# Minibinder substitutions against a DUF2857 protein

The target is a DUF2857 domain-containing protein from Pasteurellaceae.

Target sequence: MTMFSSLNQVVLNEILINLQEGNINFCRSIGFSKQELQEIEKLSTEELYDLANSRVSFAKIEINHEAFWKLVTSAQLNSQERRLIDRALMLGASIQMLNSYFGLTTSKVSSRRSLLGKQEPMGRKPAASEEEEKAIWELWQAHKNNAVSVDSTEGLELLIFLAEETGINLTEIWKLVGQWSRSEK

Starting minibinder sequence: SPEIERLIRILKRRIPGTRRTMAILSRMHREARGAGDRERTLSVLIAFIHSVMYLTAPQAGLEIAEAQ

All structures and binding outcomes here are computed predictions, not measurements.

## Trial 1

Upon changing binder histidine 29 to glutamate, the complex is predicted to form more readily. The starting design has no reliable placement on the target, whereas this variant settles with Glu29, in helix 1, against target Thr45. Charge pairing does not explain the gain, since nearby target Glu46 is also negative. This variant becomes the reference, the best design so far and the basis for further substitutions.

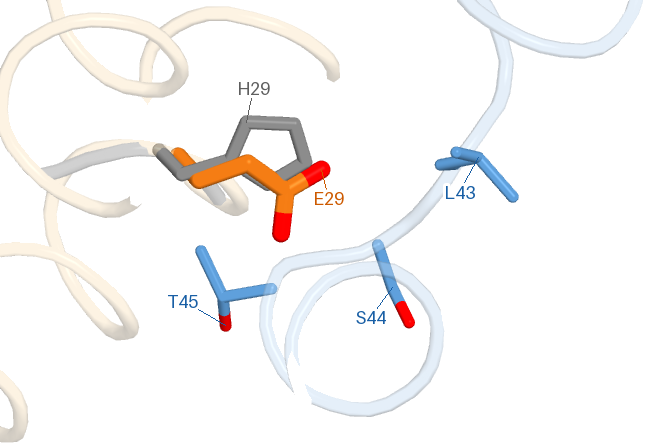
Histidine 29 to glutamate, with the old side chain gray, the new one orange and target Leu43, Ser44 and Thr45 blue. These views use one predicted model apiece and draw its polar contacts as dashes; a bond that most other predictions lack is treated as absent in the text.

## Trial 2

Changing glutamate 29 to glutamine, arginine 33 to tyrosine, arginine 38 to histidine and serine 43 to glutamine is likely a major setback. The binder no longer docks convincingly. In the reference, Arg33 hydrogen-bonds to the target backbone, Arg38 forms a salt bridge with target Glu41, and Ser43 hydrogen-bonds to target Gln20. Disrupting any of these could contribute.

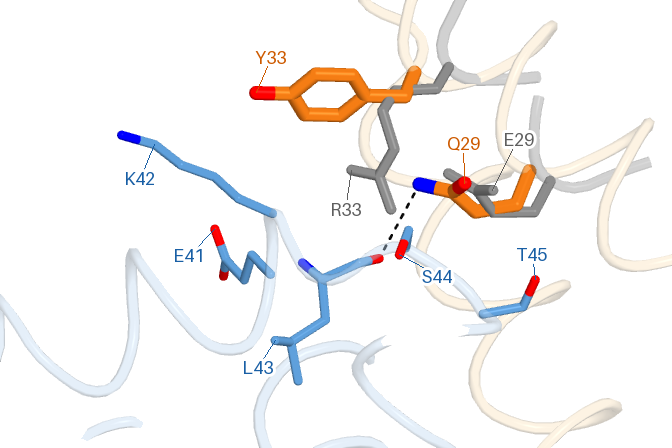
Glutamate 29 to glutamine and arginine 33 to tyrosine, beside target Glu41 through Thr45.

## Trial 3

The binder bearing arginine 33 to asparagine is predicted to stick far worse than the reference, and its placement becomes uncertain. From helix 1, Arg33 hydrogen-bonds to the backbone of target Glu41 and Leu43 while lying against Lys42. Asparagine can also donate hydrogen bonds, but is probably too short to span that gap.

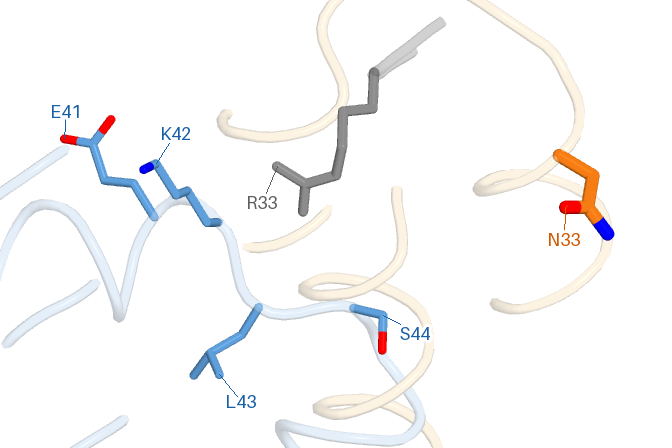
Arginine 33 to asparagine, overlaid on the reference pose beside target Glu41 through Ser44.

## Trial 4

Relative to the reference, threonine 56 to serine seems to leave predicted complex formation about unaffected. This helix 2 residue keeps its hydrogen bond to target Gln9 and loses contact with target Phe4, suggesting that threonine's methyl group is dispensable. The reference stays.

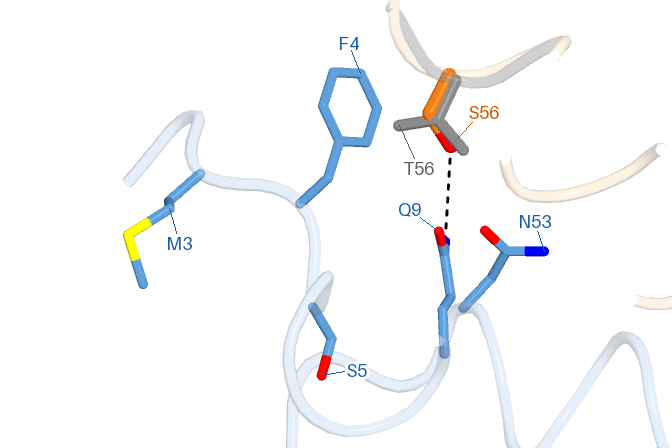
Threonine 56 to serine, near target Phe4 and Gln9.

## Trial 5

A quick pass on glutamate 29 to methionine, serine 43 to threonine, isoleucine 46 to threonine and valine 52 to isoleucine: the set seems to hurt predicted binding badly. No dependable complex emerges. The reference's Ile46 rests on target Leu16, Ile17 and Gln20, a largely hydrophobic patch that smaller, polar threonine may suit poorly, though the other substitutions could share the blame.

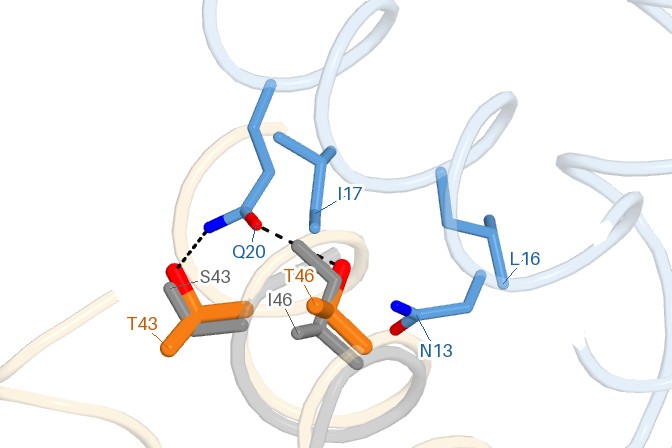
Isoleucine 46 to threonine and serine 43 to threonine, near target Leu16, Ile17 and Gln20.

## Trial 6

With histidine 50 to glutamine, threonine 56 to serine and alanine 60 to serine, modelled binding holds steady. Along helix 2, Gln50 gains a hydrogen bond to target Asn13, while positions 56 and 60 lose their packing against target Phe4. These effects may cancel, or each may be small. The set is not carried forward.

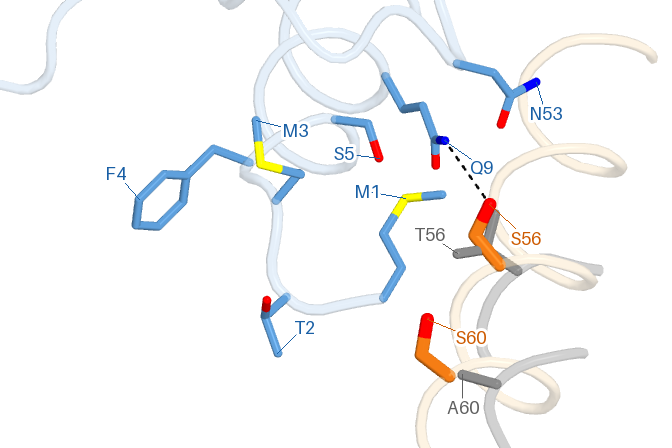
Threonine 56 to serine and alanine 60 to serine, near target Phe4 and Gln9.

## Trial 7

Upon changing glutamate 29 to arginine, histidine 50 to glutamine and glutamine 59 to glutamate, the complex is expected to form less readily. The binder finds no trustworthy placement. Gln50 is tolerated in trial 6 and Gln59 has no stable target contact, so suspicion falls on Arg29, although a positive charge might seem suited to nearby target Glu46.

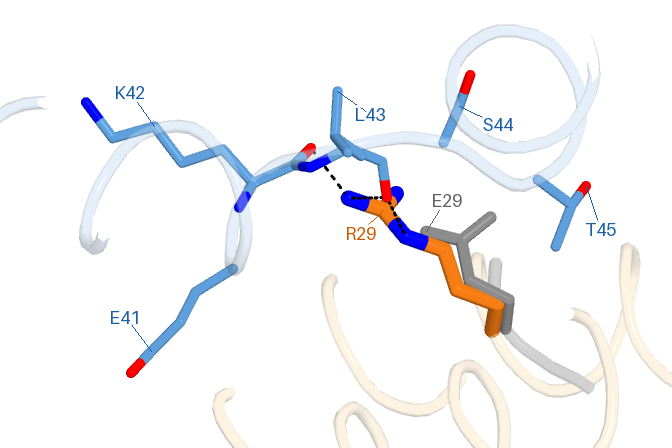
Glutamate 29 to arginine, beside target Glu41 through Thr45.

## Trial 8

Changing threonine 56 to serine, proline 58 to leucine and isoleucine 64 to alanine is likely a large improvement. Their contacts do not explain it: Ser56 keeps the bond to target Gln9, as in neutral trial 4, and positions 58 and 64 have no lasting target contact before or after. Removing proline may steady helix 2, but that substitution is not tested alone. All three enter the reference.

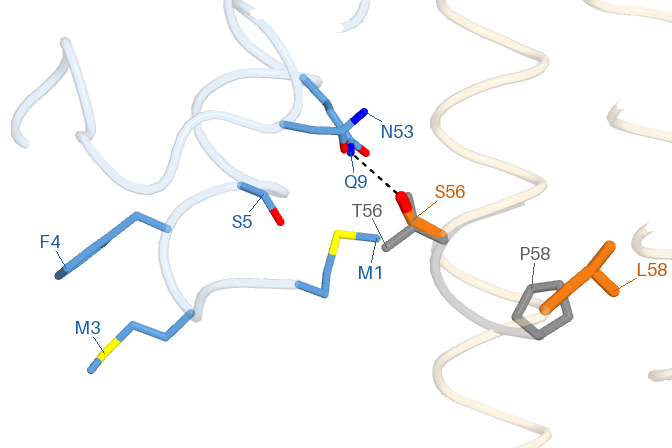
Threonine 56 to serine and proline 58 to leucine, with target Phe4 and Gln9.

## Trial 9

The binder bearing arginine 38 to glutamate, isoleucine 46 to leucine, phenylalanine 48 to leucine and isoleucine 49 to threonine is predicted to stick far worse than the reference. It has no credible docked position. Glu38 may repel target Glu41, formerly its salt-bridge partner, while the other substitutions reshape the hydrophobic face that covers target Leu16, Ile17, Leu48 and Tyr49.

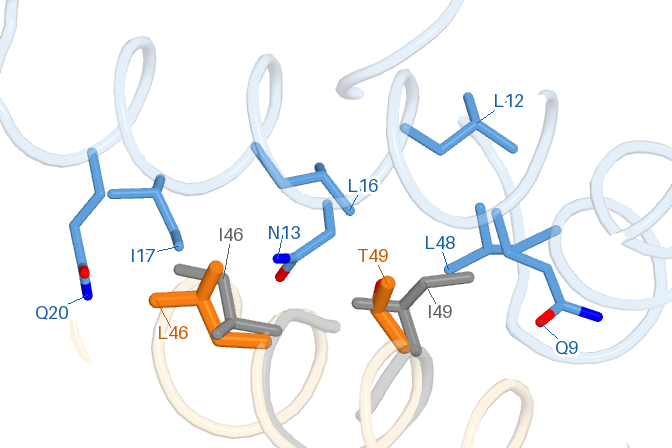
Isoleucine 46 to leucine and isoleucine 49 to threonine, overlaid on the reference pose near target Asn13, Leu16, Ile17 and Leu48.

## Trial 10

Relative to the reference, glycine 61 to alanine seems to make little difference to computed complex formation. Alanine generally suits a helix better, but neither residue engages the target from this part of helix 2. Gly61 stays.

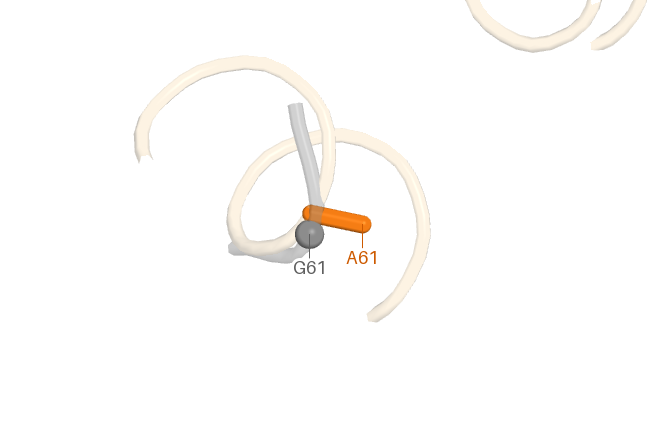
Glycine 61 to alanine, with no target residue close enough to draw.

## Trial 11

A quick pass on arginine 20 to glutamate: it seems neutral for predicted binding. This helix 1 position has no consistent target contact with either charge, which probably explains the tolerance. The reference is unchanged.

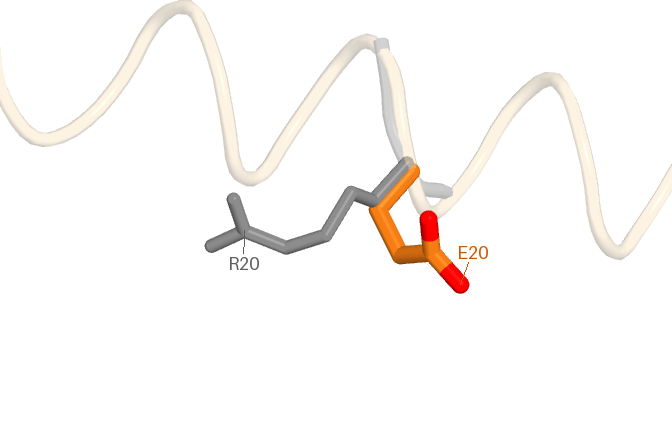
Arginine 20 to glutamate, with no target residue within drawing range.

## Trial 12

With arginine 30 to lysine, leucine 45 to alanine and phenylalanine 48 to tyrosine, predicted binding weakens. Lys30 preserves the salt bridge to target Glu46, but binder positions 45, 48 and 49 all lose target Leu48, and binder Val52 loses target Tyr49. Thinner hydrophobic packing is the probable cause.

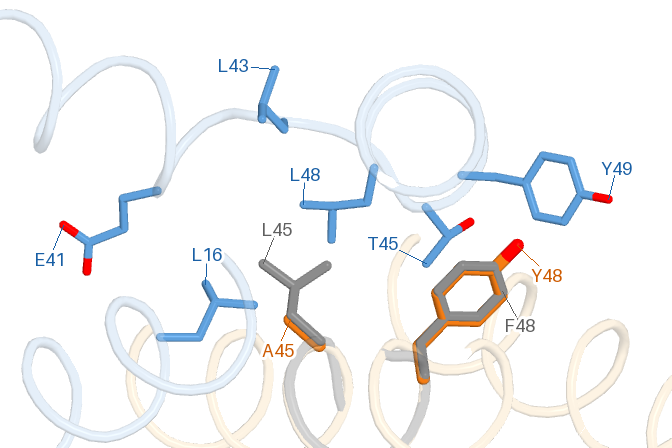
Leucine 45 to alanine and phenylalanine 48 to tyrosine, near target Leu16, Leu48 and Tyr49.

## Trial 13

Upon changing serine 26 to glutamine, glutamate 29 to tryptophan, arginine 30 to tyrosine and histidine 50 to leucine, the modelled complex forms less readily. Gln26 bonds to target Glu46 instead of Thr45, and Trp29 spreads over target Leu43 through Thr45. However, position 30 loses its salt bridge, and position 50 loses the hydrogen bond that His50 now makes to target Asn13. Binder Arg33 also releases the target backbone, perhaps crowded out by tryptophan.

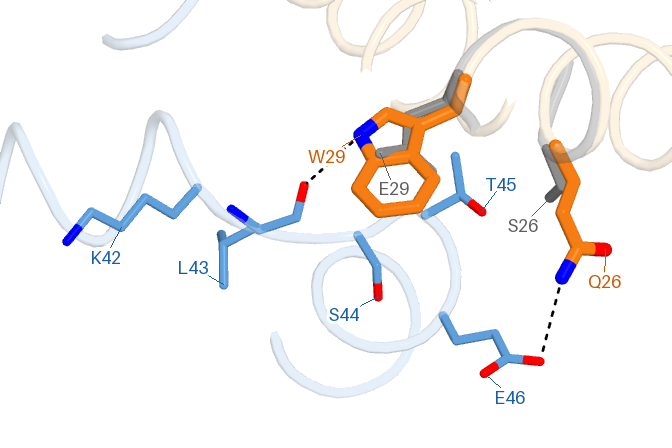
Glutamate 29 to tryptophan and serine 26 to glutamine, beside target Lys42 through Glu46.

## Trial 14

Changing phenylalanine 48 to tyrosine, valine 52 to isoleucine and methionine 53 to glutamine is likely a wash, and the reference stays. Tyr48 loses target Leu48 and Gln53 loses target Asn13, while the larger Ile52 reaches target Ala52, possibly compensating. Tolerance of Tyr48 here suggests, without proving, that Ala45 is the greater liability in trial 12.

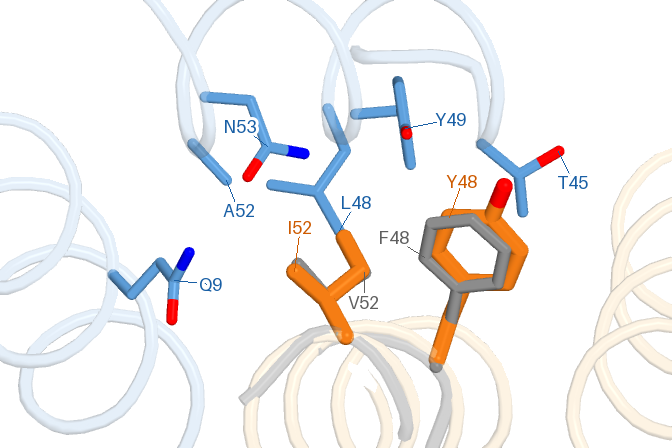
Valine 52 to isoleucine and phenylalanine 48 to tyrosine, near target Leu48, Tyr49 and Ala52.

## Trial 15

The binder bearing methionine 22 to isoleucine, arginine 33 to lysine and arginine 38 to asparagine is expected to stick far worse than the reference. Lys33 still bonds to the target backbone, now at Lys42 and Leu43. But Ile22 loses target Tyr49, Asn38 loses the salt bridge to target Glu41, and binder Val52 leaves target Gln9. New packing of binder Leu42 against target Leu16 and Leu19 apparently cannot compensate.

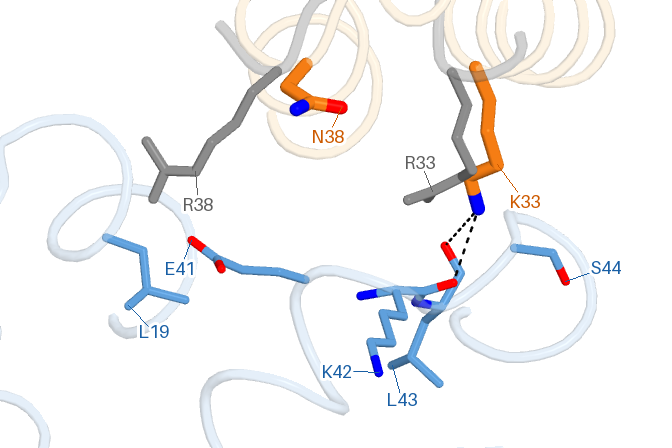
Arginine 33 to lysine and arginine 38 to asparagine, near target Glu41, Lys42 and Leu43.

## Trial 16

Relative to the reference, leucine 42 to asparagine seems to disfavor predicted complex formation. Leu42, in helix 2, leans on target Gln20, whereas Asn42 only grazes target Gln20 and Glu41. Even among polar neighbors, nonpolar bulk appears more useful here than a short amide.

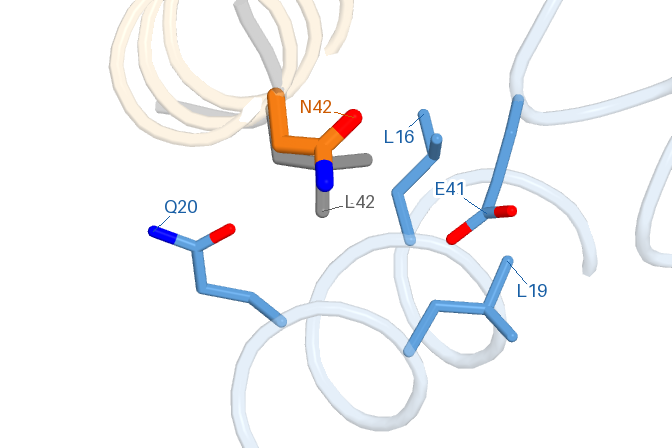
Leucine 42 to asparagine, near target Leu16, Leu19, Gln20 and Glu41.

## Trial 17

A quick pass on proline 16 to alanine, arginine 20 to glutamate, histidine 50 to glutamine and alanine 60 to serine: the set seems to help predicted binding. Gln50 maintains the hydrogen bond to target Asn13, Ser60 brushes target Met1, and binder Met53 gains packing against target Val10. Ala16 and Glu20 have no persistent target contact. The added packing or the removal of proline from helix 1 may help, but neither is isolated. All four are kept.

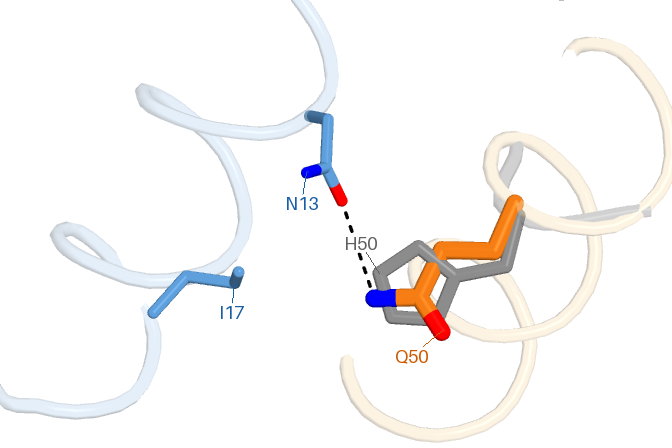
Histidine 50 to glutamine, near target Asn13 and Ile17.

## The resulting design

The trial 17 variant is the best overall, with a confidently modelled interface and far better predicted binding than the start. It combines the substitutions of trials 1, 8 and 17.

Final sequence: SPEIERLIRILKRRIAGTRETMAILSRMEREARGAGDRERTLSVLIAFIQSVMYLSALQSGLEAAEAQ

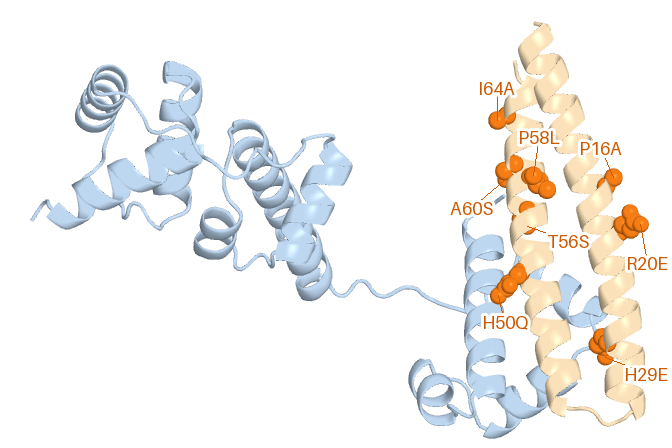
The final complex, with the target pale blue, the binder pale orange and side chains that differ from the start as orange spheres.

## What this target wants from a binder

The predictions favor a hydrophobic face on helix 2, with Leu45, Ile46, Phe48 and Ile49 covering target Leu16, Ile17, Leu48 and Tyr49. Binder Met22, Leu42, Val52 and Met53 extend that packing. Alongside it, polar Ser43, Gln50 and Ser56 hydrogen-bond to target Gln20, Asn13 and Gln9, respectively.

They also favor long, positive side chains: Arg33 for the backbone of target Glu41 and Leu43, and Arg30 and Arg38 for salt bridges to target Glu46 and Glu41. Against target Thr45, Ser26 supplies a hydrogen bond, and glutamate is preferred to histidine at position 29. Single substitutions support Glu29, Arg33 and Leu42, while the other preferences rest on contacts and grouped changes.

The predictions discourage shortening Arg33, removing the positive charge at 38, or making the hydrophobic face smaller or more polar. Helical prolines may also be worth avoiding, since both improving combinations remove one.